A methionine on one helix of the target, a winged helix-turn-helix domain-containing protein from Cyanophyceae, meets three consecutive CDR1 residues of the starting nanobody. Around it lie leucines, a tyrosine and several charged side chains.

Target: MAGVYKIEISESEAKLKELLRKEKTGSGKERIQVLYLLKTKKAKTVTEAAEMLGRNRVTVQDWLGKYRQGGLEKLLSKKVSTGRPRKVPQWAEKALEKR

Starting nanobody: QVQLVESGGGVVQPGRSLRLSCAASGFTFSLYAMGWYRQAPGKQRELVASILNILGLTNYADSVKGRFTISRDNSKNTMYLQMNSLKPEDTAVYYCAKIRNRDKNDADYWGQGTQVTVSS

Modelled complex:
């Protein structure tokens, strides 16, 4: 097995295109782009999607891990500039233990 | 087999414009991230602009944001860099690249480069 990662992408191709148009950040656009490439099968593997984006495979794997864990909300999570607190499950916070 | 051929460089006065072109062959151009890098004498090569695949998502170095525009025409397998309001600090050899890893300034293939000189 060549490290192929099975992931269910619940959003439609049309929805992913809409999200790409609305996303303001470069990082967010890239993360949604990965889902688009896999959903449309333009990329058959995580490695191929990473190559198409010019990104390291591990980076893309981390993004897909977040998506698998908590969908688009988790995948696109960022520091909230509006002051709205992020809801993070305690197990995820402990697993990501960092300074 | 992969070929990237840059053109459009030259000598221009500050404030003027140039348009660089990169003709690509040997791969499915429309599927891959492409970029323009530059290297001034005595400096490290830096990413100037990148354009992602099908939806044409773009990124720019802060030093060129608002002045440079990257684009691609997938029907002609060609990438462009429109450089407006050129400054002497933009003087460099500009390289077309098929990007492998933007975070490591790494590309699968590079063109031979085209010189851009901005001087009075």
């Amino acid at each position: 097995m060549a490290g192929v990662y099975k992931i269910e992408i619940s959003e439609s191709e049309a929805k992913l295109k809409e999200l790409l148009r609305k996303e303001k950040t470069g990082s967010g656009k890239e993360r949604i782009q990965v889902l688009y490439l896999l959903k449309t099968k333009k990329a058959k593997t995580v490695t191929e999607a990473a190559e198409m984006l010019g990104r390291n495979r591990v980076t893309v794997q981390d993004w897909l891990g977040k998506y698998r864990q908590g969908g688009l909300e988790k995948l696109l999570s960022k520091k909230v500039s509006t002051g709205r607190p992020r809801k993070v499950p305690q197990w995820a916070e402990k697993a990501l233990e960092k300074r | 087999q992969v070929q990237l051929v840059e053109s459009g460089g030259g000598v221009v006065q500050p404030g003027r414009s140039l348009r660089l072109s990169c003709a690509a062959s040997g791969f499915t151009f429309s599927l891959y991230a492409m970029g323009w890098y530059r290297q001034a004498p005595g400096k490290q090569r830096e990413l100037v602009a990148s354009i992602l695949n099908i939806l044409g998502l773009t990124n720019y170095a802060d030093s060129v944001k608002g002045r440079f525009t990257i684009s691609r025409d997938n029907s002609k397998n060609t990438m462009y860099l429109q450089m407006n309001s050129l400054k002497p600090e933009d003087t460099a050899v500009y390289y077309c690249a098929k990007i492998r890893n933007r975070d490591k300034n790494d590309a699968d293939y590079w063109g031979q480069g085209t010189q851009v000189t901005v001087s009075s």

Every structure and binding outcome here is computed, and nothing is measured. Numbering runs sequentially along each chain, without an antibody scheme. Mutations always belong to the binder and are made on the template, the best design so far.

## Candidate 1

Does L31K move binding up or down, or leave it flat?

Prediction: Flat, so the template stays. In CDR1, L31 rests against target M52. Lysine keeps that contact and adds a salt bridge to target E48, while binder Y32 loses its hold on the methionine. The gain and loss may cancel.

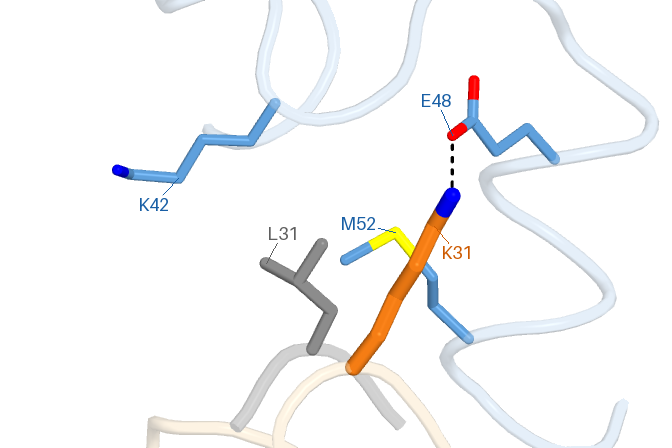
L31K beside target K42, E48 and M52, with the old side chain gray, the new one orange and target residues blue. Here and below, any dashes link polar atoms that lie close in one sampled model; the description keeps to bonds found in a majority of the models.

## Candidate 2

Is Y32N/I54T/D103Y worse at binding than the template?

Prediction: Yes, worse, with no reliable pose. In the template, Y32 lies against target E51 and M52, CDR2's I54 meets target Y36 and K42, and CDR3's D103 pairs with target R55. Lost nonpolar surface and lost charge could both contribute.

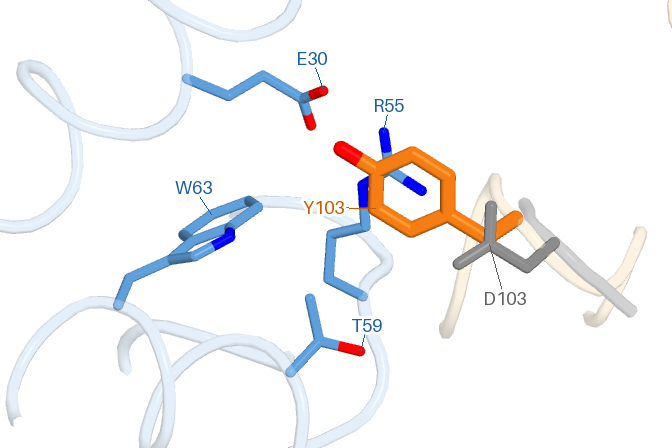
D103Y overlaid on the template's pose, near target E30, R55, T59 and W63.

## Candidate 3

Would L31Q/A33F/D103S bind better or worse than the template?

Prediction: Worse. Binder A33 ordinarily sits against target L53 and shares a backbone hydrogen bond with target M52. A rigid ring may fit poorly there, while the other mutations remove a nonpolar side chain and an acid. The candidate's placement is too uncertain to separate these effects.

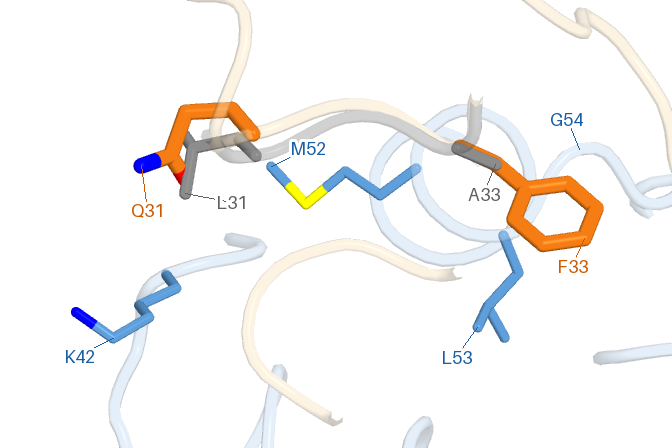
A33F and L31Q overlaid on the template's pose, near target K42, M52, L53 and G54.

## Candidate 4

Up, down or flat: how does R102N affect binding?

Prediction: Down. In CDR3, R102 forms a salt bridge with target E30 and a backbone hydrogen bond with target G54. With the shorter, neutral asparagine, no convincing complex emerges. Arginine's reach and charge probably outweigh any repulsion from nearby target R55.

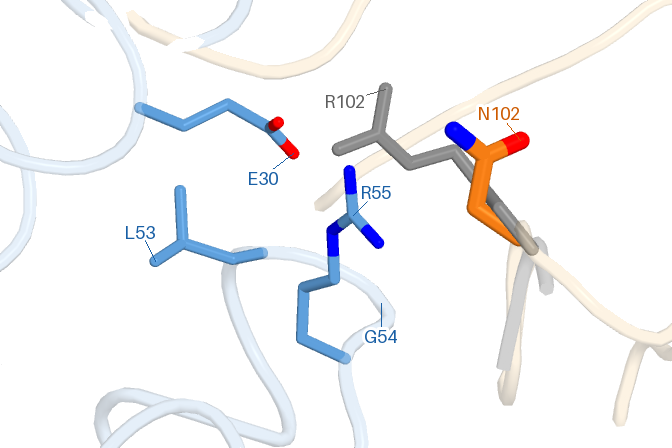
R102N beside target E30, L53, G54 and R55.

## Candidate 5

Does Y32N/I54Y/R100K bind less well than the template?

Prediction: Yes, and its pose is uncertain. Binder R100 only grazes the target, so suspicion falls more on removing the ring beside target M52 or adding one near target Y36 and K42.

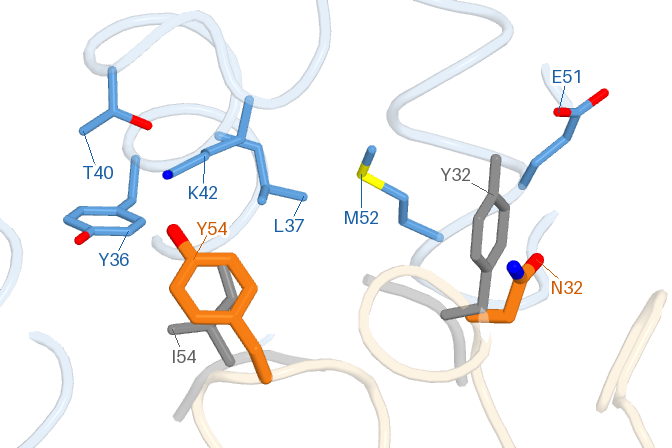
I54Y and Y32N among target Y36, L37, K42, E51 and M52.

## Candidate 6

Would A33M strengthen or weaken binding?

Prediction: Strengthen it, and this becomes the template. Methionine lies against target G54, in place of alanine's contacts with target M52 and L53. Binder R102 gains a hydrogen bond to the backbone of target L53. In CDR2, I54 gains target Q33, and L55 trades target L20 for K29. The longer, flexible side chain may seat the loops better.

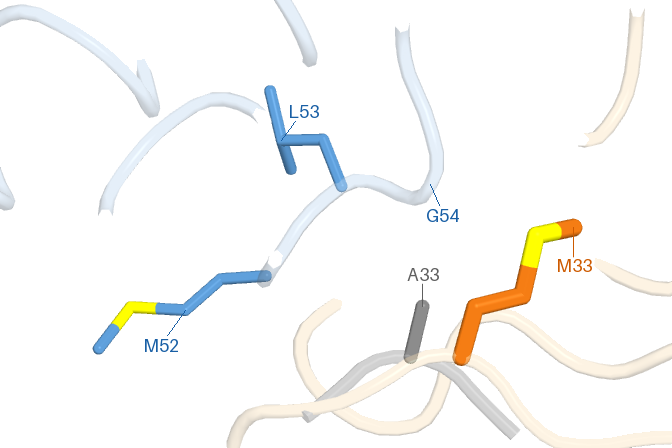
A33M beside target M52, L53 and G54.

## Candidate 7

Is binding up, down or flat with L52V/I54L/R100D?

Prediction: Far down, without a dependable pose. In the new template, CDR2's L52 touches target E30 and L53, I54 touches target Q33 and L37, and R100 forms a salt bridge with target E51. Aspartate could turn that attraction into repulsion, though the CDR2 mutations may also matter.

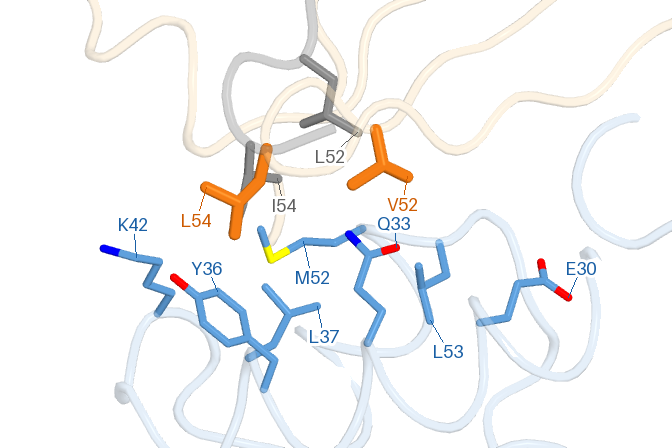
I54L and L52V among target E30, Q33, Y36, L37 and L53.

## Candidate 8

Is M33A/I54F/N105D a poorer binder than the template?

Prediction: Yes, poorer. Reverting to alanine gives up the favorable methionine at target G54, and phenylalanine may crowd target Q33 and L37. CDR3's N105 has no stable contact to lose. The new contacts cannot be assigned reliably.

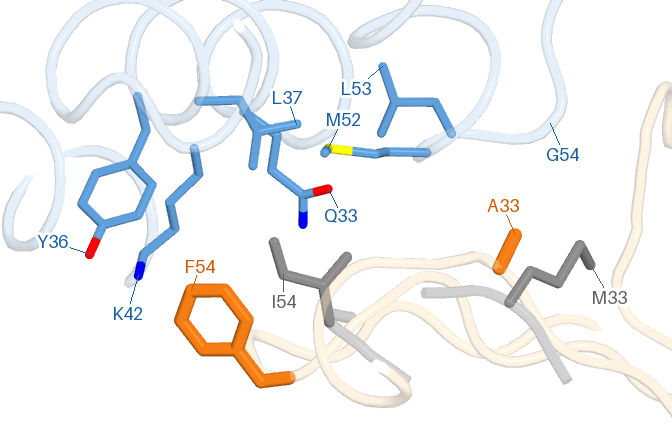
I54F and M33A among target Q33, Y36, L37, M52 and G54.

## Candidate 9

Would L55I/I99L/R102T bind better or worse?

Prediction: Far worse, with no trustworthy placement. Two mutations are conservative: at L55, beside target K29, E30 and Q33, and at I99, on the interface's fringe. Threonine cannot reproduce R102's salt bridge to target E30, a likely cost given the result for R102N.

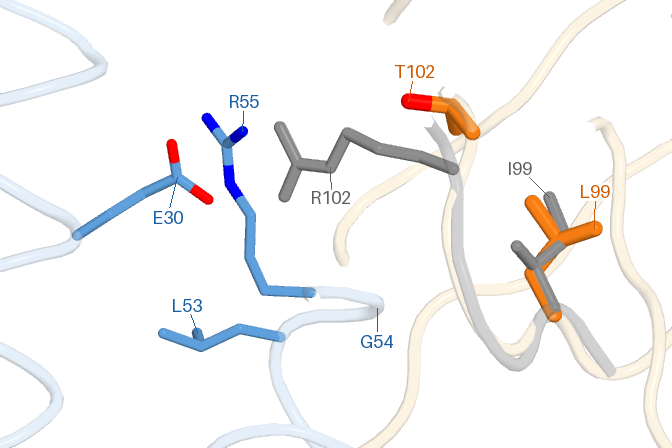
R102T and I99L overlaid on the template's pose, near target E30, L53, G54 and R55.

## Candidate 10

Which way, if any, does L52R/L55R/R102N shift binding?

Prediction: Sharply down, and the pose is unresolved. Two leucines covering the helix around target E30 become bulky cations, one beside target K29. Repulsion there may compound the loss of binder R102's salt bridge.

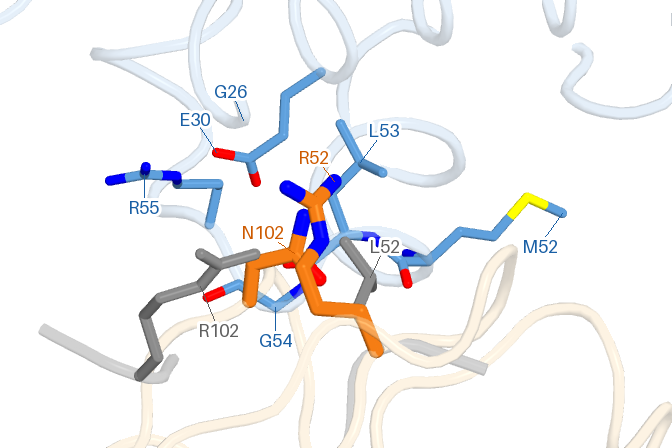
R102N and L52R overlaid on the template's pose, near target E30, L53, G54 and R55.

## Candidate 11

Is L55V worse at binding than the template?

Prediction: No, they are comparable, and the template stays. Valine keeps leucine's contact with target K29 and exchanges target E30 and Q33 for L20, while binder L52 picks up target Q33. A smaller nonpolar side chain seems sufficient here.

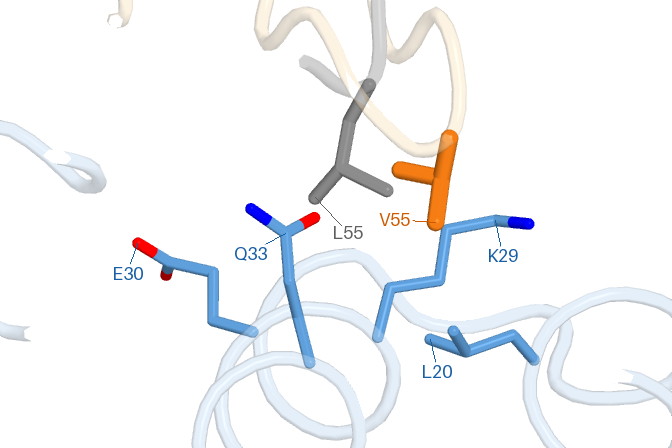
L55V beside target L20, K29, E30 and Q33.

## Candidate 12

Would M33A/I54F/K104G help or hurt binding?

Prediction: Hurt it, leaving no clear pose. Binder K104 makes no lasting contact, although glycine could loosen CDR3. The mutations shared with candidate 8 are likelier causes, removing methionine from target G54 and putting a ring beside target Q33 and L37.

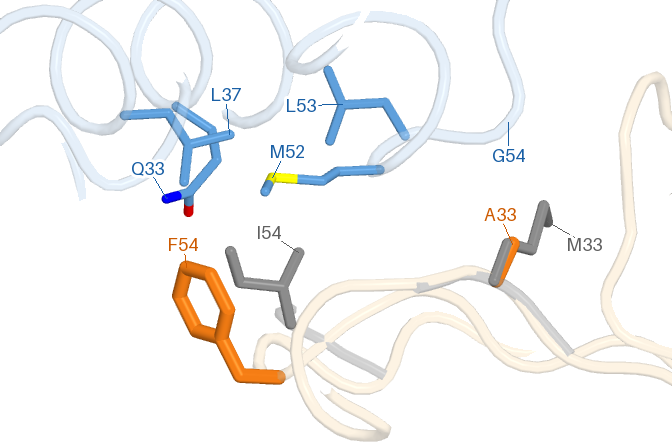
M33A and I54F overlaid on the template's pose, near target Q33, L37, M52, L53 and G54.

## Candidate 13

Up, down or flat: what does L52R/L55V/D108N do to binding?

Prediction: Down. The new arginine forms a salt bridge with target E30 but loses leucine's contact with target L53. Valine meets target L20 and K29, and binder position 108, previously unengaged, hydrogen-bonds to target E51. Meanwhile, binder R102 loses its hydrogen bond to target L53 and its packing against target R55. The two binder arginines may compete for one glutamate.

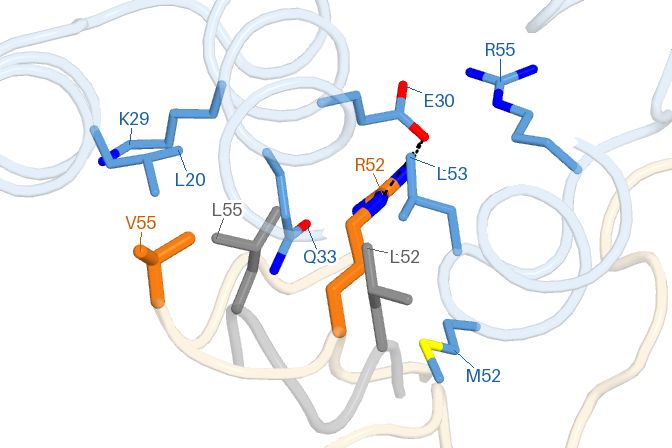
L55V and L52R among target L20, K29, E30, Q33, L53 and R55.

## Candidate 14

Does L52R/R100H/D103Q bind more weakly than the template?

Prediction: Yes, and its position on the target is unclear. Arginine again replaces the leucine beside target E30 and L53, while CDR3 gives up the charges that pair with target E51 and R55. Any of these could contribute.

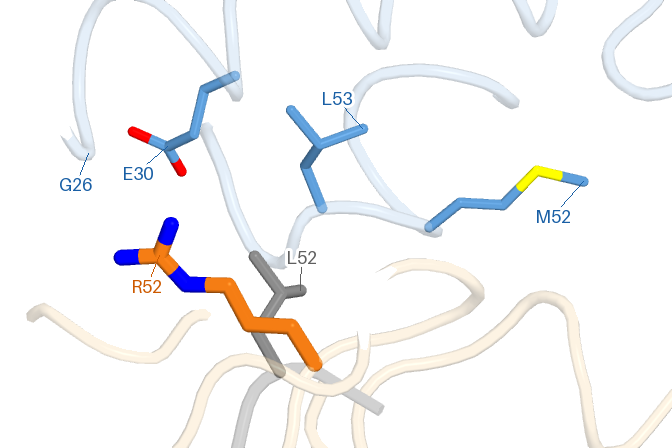
L52R beside target G26, E30, M52 and L53.

## Candidate 15

Would N53P/L55V/I99V bind better or worse than the template?

Prediction: Better, and all three mutations carry forward. The template's N53 has no stable contact, whereas proline rests on target L53 and may stiffen CDR2. Binder V55 meets target L20 and K29, and position 99 still only brushes target E51 and G54. Since L55V alone is neutral, proline is a plausible contributor, but it is not tested separately.

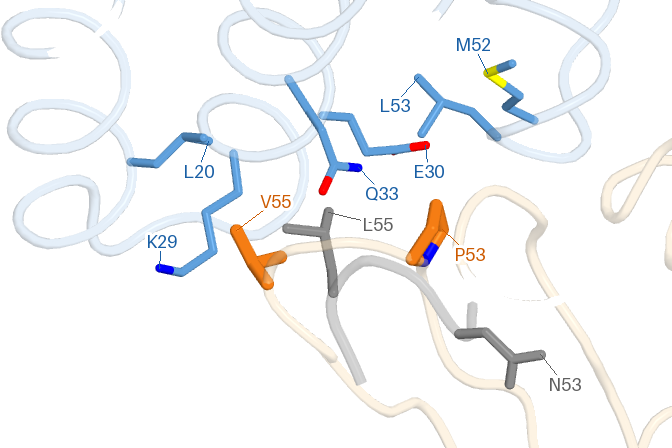
L55V and N53P among target L20, K29, E30, Q33, M52 and L53.

## Candidate 16

Does L52G/I54L/D108T send binding up or down, or leave it flat?

Prediction: Far up, making this the template. Where binder I54 touches only target Q33, leucine also reaches target Y36 and L37. Glycine gives up L52's contact with target E30, and binder T108 just grazes target E51. Binder M33 and P53 gain contacts with target G54 and M52, respectively, although R102 loses those with target L53 and R55. Glycine may let CDR2 settle closer. I54L also occurs in the much poorer candidate 7, so the gain belongs to the combination.

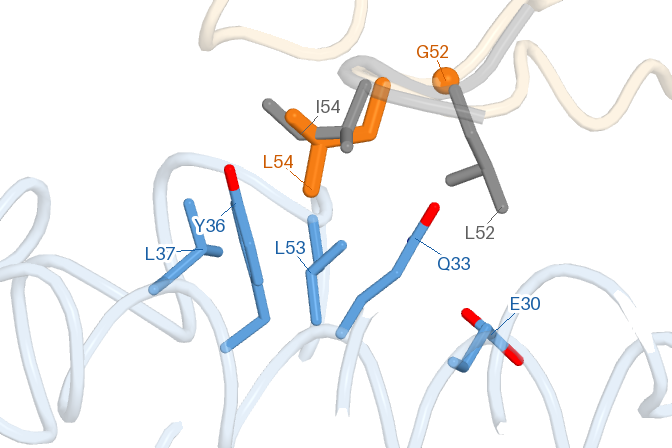
I54L and L52G beside target E30, Q33, Y36, L37 and L53.

## Which design comes out best?

Candidate 16 does, carrying A33M/L52G/N53P/I54L/L55V/I99V/D108T. It is predicted to bind far better than the start, with a confidently modelled interface.

Final nanobody: QVQLVESGGGVVQPGRSLRLSCAASGFTFSLYMMGWYRQAPGKQRELVASIGPLVGLTNYADSVKGRFTISRDNSKNTMYLQMNSLKPEDTAVYYCAKVRNRDKNDATYWGQGTQVTVSS

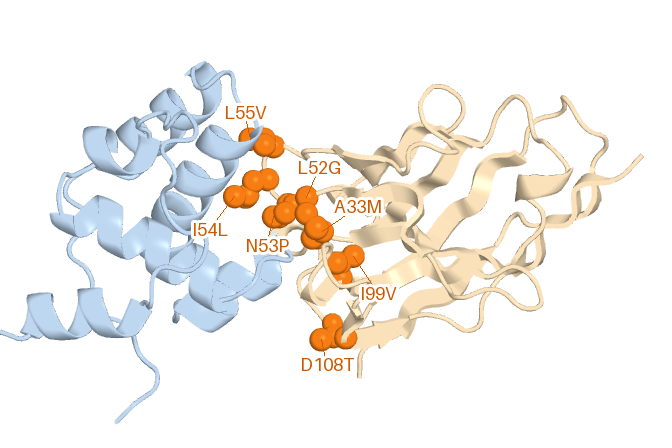
The whole final complex, with the target pale blue, the binder pale orange and side chains that differ from the start as orange spheres.

## What does this target want from a binder?

The predictions favor nonpolar cover over target M52 and L53, supplied by binder L31, Y32, M33 and P53, with methionine preferred to alanine at position 33. In CDR2 they favor glycine at 52 together with leucine at 54, which spans target Q33, Y36 and L37. Leucine or valine serves at binder position 55, and L57 covers target G26 and K29.

Around this patch they favor complementary charges: binder R102 with target E30, D103 with target R55, and K98 with target E51. The evidence is most direct for R102, so replacing it is the clearest thing to avoid. Designs with arginine at binder position 52, an aromatic ring at 54, or replacements for Y32, R100 or D103 are also predicted to bind less well, though those mutations appear only in combinations.